The target is a lipoprotein with this sequence: MRMLLLTSGLLLLTGCASLPDPDPAQAWIDLGNHQDTALQALEVDDKTSVDKRYFEVQPGAHELTVRYQFAVEPGNIGPDAEPLWRDCRLNVKFKDFNAGQRYQLQAGSIGFRPWAKLYDQRRKVVGQGTPAGCQQS

The starting nanobody, numbered sequentially rather than by an antibody scheme, is: QVQLVESGGGMVQPGGSLRLSCAASGFTLSDYQISWVRRAPGKGPEWVSTIEIDEGETNYADSVKGRFTISRDNAKNTLYLQMNSLKPEDTALYYCAAFEKSIQKTHWGQGTQVTVSS

A model of the two together, with the target as the first chain:
């Protein structure tokens, strides 16, 4: 992202920064739509992720932690009628990340409950999110 | 008509306890994902707790975890929120809300006031 690097006083932006090329020795995990900021990478194996836009992990077993923000539609709960925003963490485990493979992690909600699913290149679900707490938004 | 009616609110000192009730009519509570949501003065709605349809799994906001307990009595068609170790920041209008998946709509009660002050 060009604007992010310029706003930090460092001329590190070359426009809207594109994602790096995947390392063929690692597994790549896309997060929903790359332009969708509601779903962010937080941690890999309890270690803070460097880039919030994707995961890239060594082959083998890993636990991915994502942040997912969503709104529950307002009811007749006062004069403001503002949406109820939820800001939730989800953990997604998978044992068999393979080098050169490209996975996709998607998230959504059912009412107040968030969900996450990890898909392999064949669009098969290989992992499901476990809720790890939500913060007041 | 689907109706949710909250009760059990009131004034209590810090460190005290209250139990809120949400009585449902016109539907069976156990068929719905049910939540407690609160609105503090001058603030937007804040999610407090949810009980799920399947197995009755419960979840809580970090700010209330360990102090609040959501439960459901299916025979009485009533949802409860047991609130312990209350703090002034828990002062709010508390609503119960039922999510109807088939129409993707949430039904809200009118709320019950909880005031925690010395």
């Amino acid at each position: 992202m060009r604007m992010l690097l310029l706003t930090s006083g460092l001329l590190l932006l070359t426009g809207c920064a594109s994602l790096p090329d995947p390392d063929p020795a690692q597994a790549w995990i896309d997060l929903g739509n790359h332009q969708d900021t509601a779903l962010q990478a937080l941690e890999v194996d309890d270690k803070t992720s460097v880039d919030k836009r994707y995961f890239e992990v060594q082959p083998g077993a890993h636990e991915l932690t994502v942040r997912y923000q969503f709104a529950v539609e307002p009811g007749n709960i006062g004069p403001d009628a503002e949406p109820l925003w939820r800001d939730c963490r989800l953990n997604v485990k998978f044992k068999d990340f393979n080098a050169g493979q490209r996975y996709q992690l998607q998230a959504g909600s059912i009412g107040f409950r968030p969900w996450a699913k990890l898909y392999d290149q064949r669009r098969k679900v290989v992992g499901q999110g476990t809720p790890a707490g939500c913060q007041q938004s | 008509q689907v109706q949710l009616v909250e009760s059990g609110g009131g004034m209590v000192q810090p460190g005290g306890s209250l139990r809120l009730s949400c009585a449902a009519s016109g539907f069976t509570l156990s068929d719905y994902q049910i939540s407690w949501v609160r609105r503090a003065p001058g603030k937007g709605p804040e999610w407090v707790s949810t009980i799920e349809i399947d197995e009755g799994e419960t979840n809580y906001a970090d700010s209330v975890k360990g102090r609040f307990t959501i439960s459901r009595d299916n025979a009485k068609n009533t949802l409860y929120l047991q609130m312990n170790s209350l703090k002034p920041e828990d002062t709010a209008l508390y609503y119960c809300a039922a999510f109807e998946k088939s129409i993707q709509k949430t039904h809200w009660g009118q709320g019950t006031q909880v005031t925690v002050s010395s």

Every structure described here, and every gain, loss or tie, is computed rather than measured.

## Variant 1: Gln33 to Leu

Gln33 to Leu versus the starting baseline, in predicted binding: a large advantage to the baseline. In the binder's CDR1, Gln33 hydrogen-bonds to the backbone of target Ile110 and Phe112 and rests against Gly111 and Phe112. The variant cannot be placed reliably on the target. Leucine's side chain cannot make those hydrogen bonds, which probably accounts for the loss.

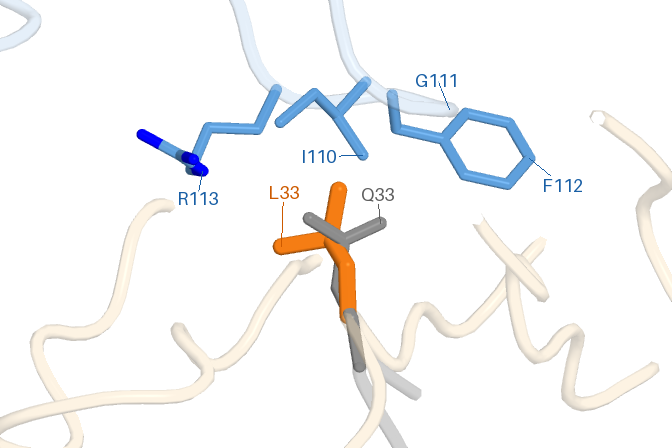
Binder Gln33 to Leu, with the old side chain in gray, the new one in orange, and target Ile110, Gly111, Phe112 and Arg113 in blue. Here and below, any dashes link polar atoms that lie close in one sampled model; the description keeps to bonds found in a majority of the models.

## Variant 2: Glu52 to Asp

Consider Glu52 to Asp. It is predicted to hurt binding. Glu52, in CDR2, lies against target Arg113 and forms a salt bridge with it. Aspartate keeps the charge but is one carbon shorter. Reach may matter on this baseline, though the variant yields no dependable complex in which to check that.

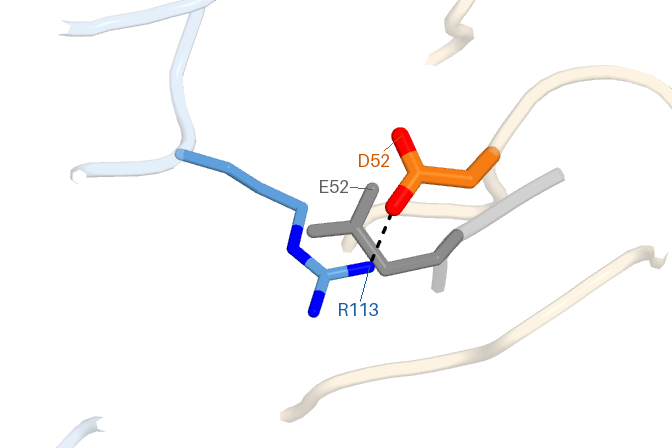
Binder Glu52 to Asp, beside target Arg113.

## Variant 3: Gln33 to Asp and Thr50 to Trp

Taken together, Gln33 to Asp and Thr50 to Trp appear to disfavor predicted binding. Thr50, in CDR2, only grazes target Phe112, and the variant's placement is uncertain. Tryptophan could crowd that spot, while aspartate lacks the amide with which Gln33 can donate hydrogen bonds to the target backbone. Either change could be responsible.

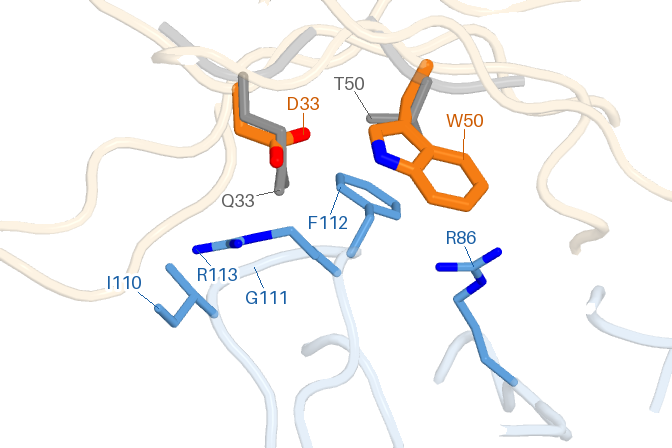
Binder Gln33 to Asp and Thr50 to Trp, overlaid on the baseline pose, with target Arg86 and Ile110 through Arg113.

## Variant 4: Gln33 to Leu and Ala97 to Ile

The variant combining Gln33 to Leu and Ala97 to Ile is expected to bind far less tightly than the baseline. Ala97, in CDR3, sits against target Phe112, and no trustworthy arrangement emerges after the changes. Leu33 alone already causes a large drop, so this shows only that the bulkier Ile97 does not rescue it.

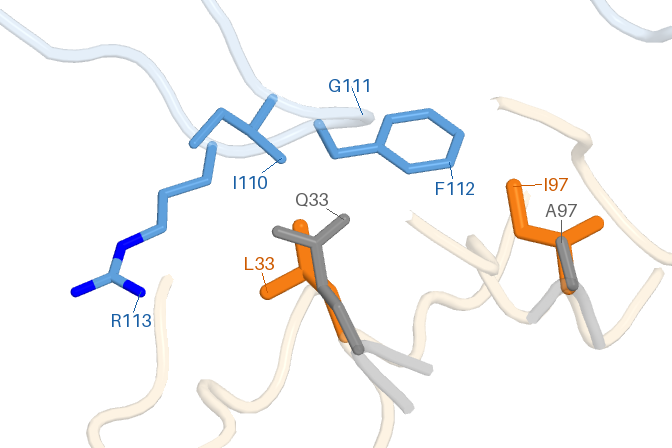
Binder Gln33 to Leu and Ala97 to Ile, with target Ile110 through Arg113.

## Variant 5: Ile34 to Asn

Predicted binding after Ile34 to Asn is about the same. Neither side chain at this CDR1 position makes lasting contact with the target. Elsewhere, binder Tyr95 gains a hydrogen bond to the backbone of target Gly78, while binder Val37 loses contact with target Leu84. These shifts may offset each other, and the starting design remains the baseline.

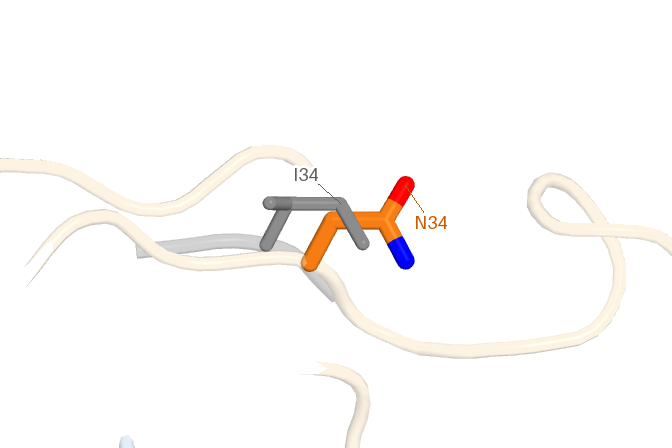
Binder Ile34 to Asn, with no target residue near enough to draw.

## Variant 6: Ser35 to Lys and Phe99 to Asn

Ser35 to Lys with Phe99 to Asn versus the baseline: the predicted advantage goes to the baseline. Ser35, in CDR1, touches target Phe112, and Phe99, in CDR3, covers target Ile110 and Gly111. The variant has no well-defined position on the target. A long, charged lysine beside a nonpolar ring and the loss of an aromatic side chain are both plausible costs, but they cannot be separated here.

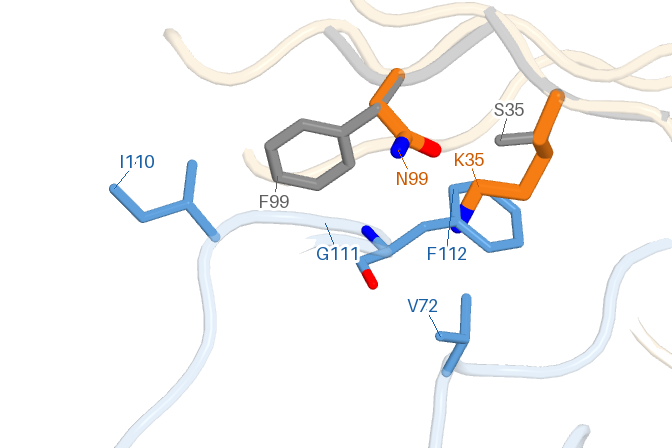
Binder Ser35 to Lys and Phe99 to Asn, overlaid on the baseline pose, with target Val72, Ile110, Gly111 and Phe112.

## Variant 7: Glu57 to Trp

Next comes Glu57 to Trp. It is predicted to help binding. Glu57, in CDR2, has no consistent partner on the target, whereas tryptophan lies against target Arg113 and Pro131. Its broad ring suits both arginine's flat charged group and proline's nonpolar ring. That added surface seems to outweigh the contacts lost between binder Gln33 and target Gly111, and between binder Trp108 and target Gly75. Trp57 joins the baseline.

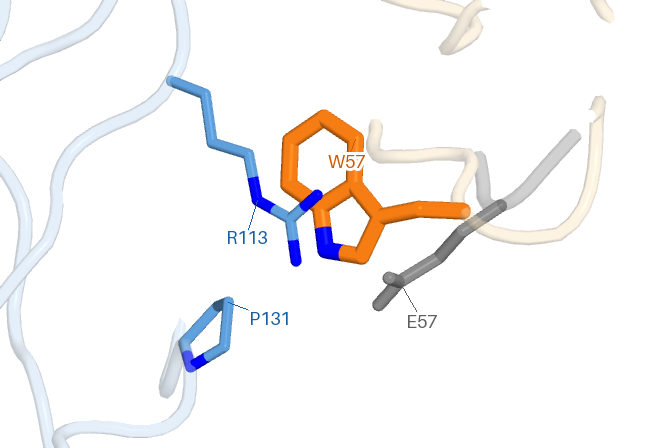
Binder Glu57 to Trp, with target Arg113 and Pro131.

## Variant 8: Gln104 to Lys and Thr106 to Ile

As a pair, Gln104 to Lys and Thr106 to Ile appear to favor modelled binding. Both lie in CDR3. Gln104 brushes target Glu73, but Lys104 makes no stable contact, so there is no new salt bridge to credit. Thr106 touches target Phe112 and hydrogen-bonds through its backbone to target Glu73; Ile106 keeps only the Phe112 contact. Binder Pro45 also parts from target Ile77.

Isoleucine may be a better nonpolar neighbor for the phenylalanine ring, but neither change is isolated. Both are carried forward.

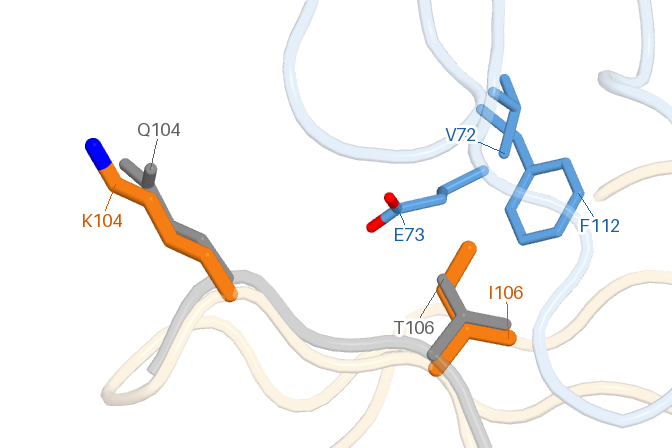
Binder Gln104 to Lys and Thr106 to Ile, with target Val72, Glu73 and Phe112.

## Variant 9: Phe99 to Tyr

Taken alone, Phe99 to Tyr gives a variant expected to bind about as tightly as the baseline. Either ring lies against target Ile110 and Gly111, and the added hydroxyl picks up no hydrogen bond to the target. The ring itself seems to be the useful part, and Phe99 stays.

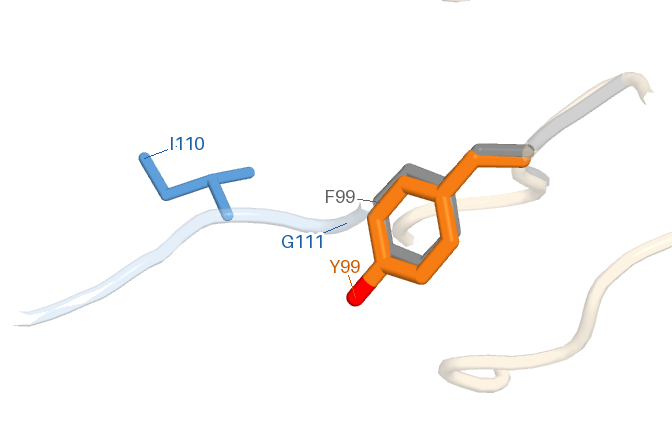
Binder Phe99 to Tyr, with target Ile110 and Gly111.

## Variant 10: Trp57 to Glu

Computed binding after Trp57 to Glu is about the same. The reversion gives up the ring's contacts with target Arg113 and Pro131, but this time glutamate forms a salt bridge with Arg113, and binder Pro45 regains target Ile77. These gains may compensate, which would explain the difference from variant 7, where the outgoing glutamate has no partner. The baseline keeps Trp57.

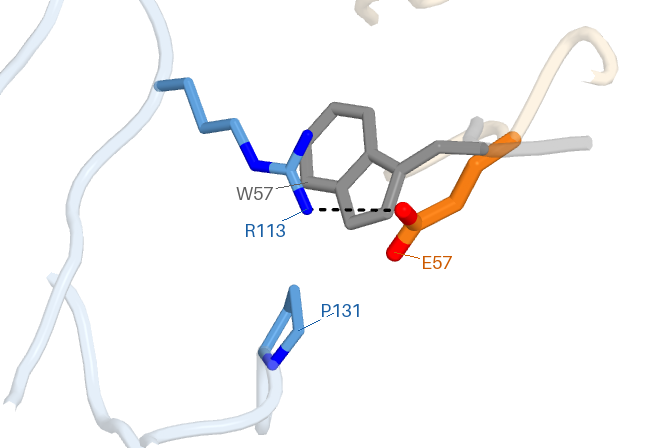
Binder Trp57 to Glu, with target Arg113 and Pro131.

## Variant 11: Glu52 to Asp

Glu52 to Asp versus the current baseline, in predicted binding: advantage to the variant. Aspartate keeps the salt bridge to target Arg113 without glutamate's additional packing against it. The same change loses in variant 2, before Trp57, Lys104 and Ile106 are present. Perhaps the shorter acid fits better once Trp57 also leans on Arg113, although the contacts alone do not establish this. Asp52 joins the baseline.

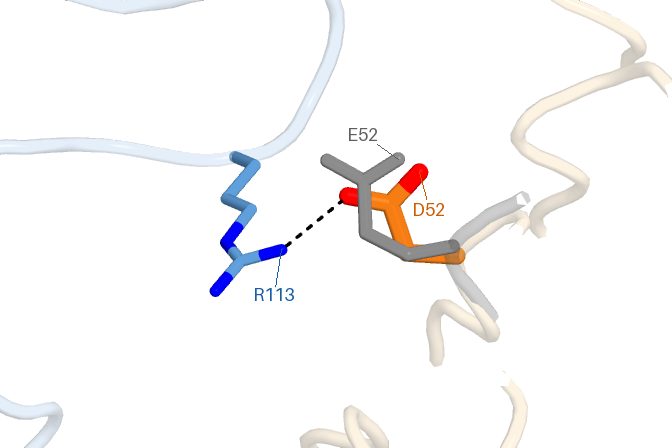
Binder Glu52 to Asp, beside target Arg113.

## Variant 12: Trp57 to Glu and Lys101 to Glu

Now consider Trp57 to Glu with Lys101 to Glu. The pair is predicted to hurt binding. Position 57 loses target Arg113 and Pro131, with no salt bridge in exchange. In CDR3, Lys101 rests on target Ile110, which Glu101 hardly reaches. Binder Val37, Trp47 and Thr50 all lose target Phe112, although binder Pro45 regains target Ile77. The looser fit around Phe112 may contribute, but neither change can be singled out.

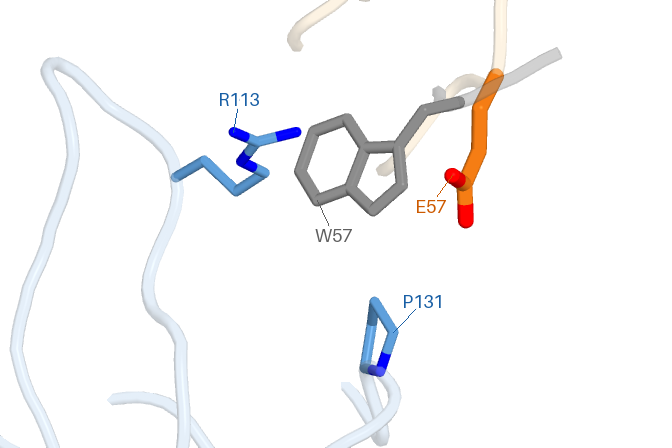
The binder's Trp57 to Glu change, with target Arg113 and Pro131.

## Variant 13: Trp57 to Asp

Taken on its own, Trp57 to Asp appears to disfavor computed binding. A salt bridge to target Arg113 replaces the ring's contacts with Arg113 and Pro131. Binder Arg39 gains a hydrogen bond to the backbone of target Ile77, which binder Pro45 now touches too. However, binder Val37, Trp47 and Thr50 again lose target Phe112, and the new contacts apparently do not repay the lost packing.

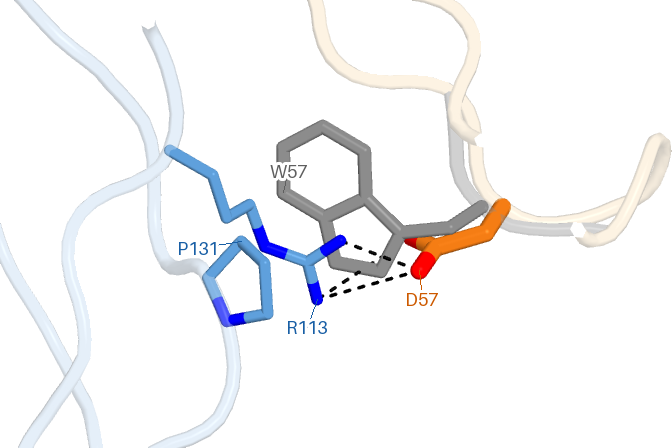
Binder Trp57 to Asp, with target Arg113 and Pro131.

## Variant 14: Trp57 to Arg

The Trp57 to Arg variant is expected to bind less tightly than the baseline. In place of a ring against target Arg113 and Pro131, it puts a positive charge near Arg113, where repulsion is likely. Binder Gln33 recovers target Gly111, but binder Val37 and Trp47 lose target Phe112.

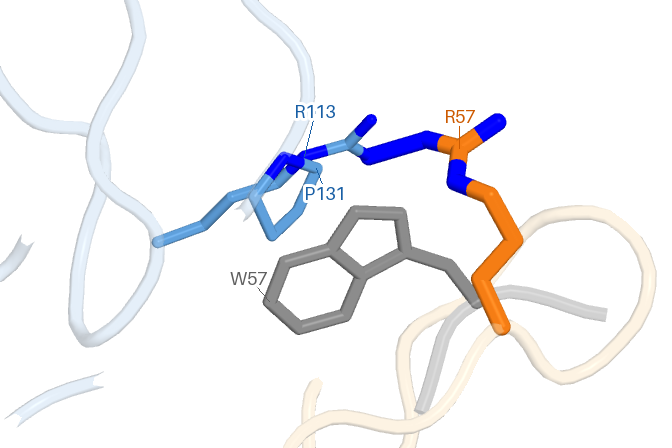
Binder Trp57 to Arg, with target Arg113 and Pro131.

## Variant 15: Trp57 to Glu and Ile106 to Thr

Predicted binding after Trp57 to Glu and Ile106 to Thr is much weaker. Glu57 trades the ring's packing for a salt bridge to target Arg113, and Thr106 still touches target Phe112. Binder Thr50 loses Phe112, while binder Asp62 loses its salt bridge to target Arg89 and a hydrogen bond to the backbone of target Cys134.

The contrast with variant 10 suggests that Ile106 matters. That variant carries Glu52 rather than Asp52, however, so the comparison does not isolate it.

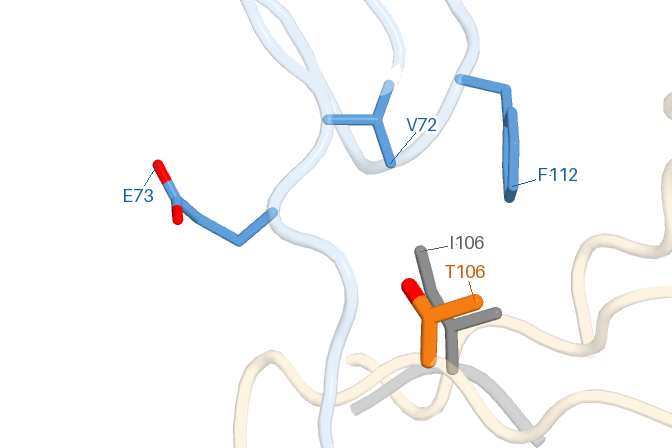
The binder's Ile106 to Thr change, with target Val72, Glu73 and Phe112.

## What the predictions favor

The best design is variant 11, which is predicted to bind far better than the start. It carries Glu52 to Asp, Glu57 to Trp, Gln104 to Lys and Thr106 to Ile.

Its sequence is: QVQLVESGGGMVQPGGSLRLSCAASGFTLSDYQISWVRRAPGKGPEWVSTIDIDEGWTNYADSVKGRFTISRDNAKNTLYLQMNSLKPEDTALYYCAAFEKSIKKIHWGQGTQVTVSS

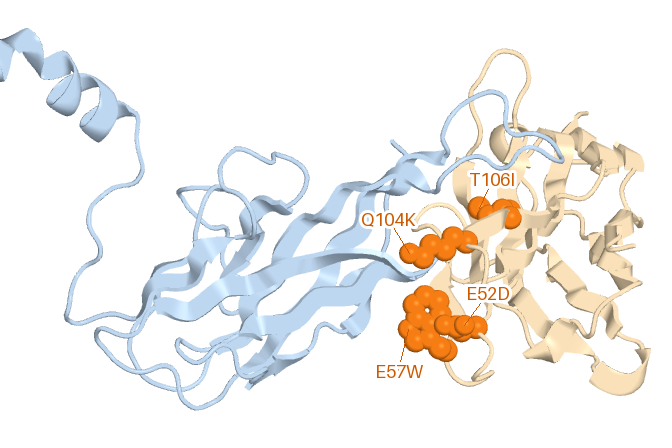
The whole final complex, with the target in pale blue, the binder in pale orange, and side chains that differ from the start as orange spheres.

The confidently modelled interface centers on target Phe112, surrounded by binder Gln33, Ser35, Val37, Trp47, Thr50, Ala97, Phe99 and Ile106. The predictions favor glutamine at 33 for its hydrogen bonds to the target backbone, and accept either phenylalanine or tyrosine at 99. Small residues at 35, 50 and 97, lysine at 101 and isoleucine at 106 also look preferable, though that evidence comes only from paired changes.

Target Arg113 is the second anchor. The favored arrangement is an acid at binder position 52 with tryptophan at 57, which also reaches target Pro131. Aspartate beats glutamate at 52 only in the later background, so a rejected change can merit another try once the surrounding design differs.

The binder's framework adds salt bridges from Arg39 to target Glu82 and from Asp62 to target Arg89, though no variant changes either residue. The predictions argue against leucine at 33, aspartate or arginine at 57, and changes that loosen the enclosure of target Phe112, even when they add a salt bridge.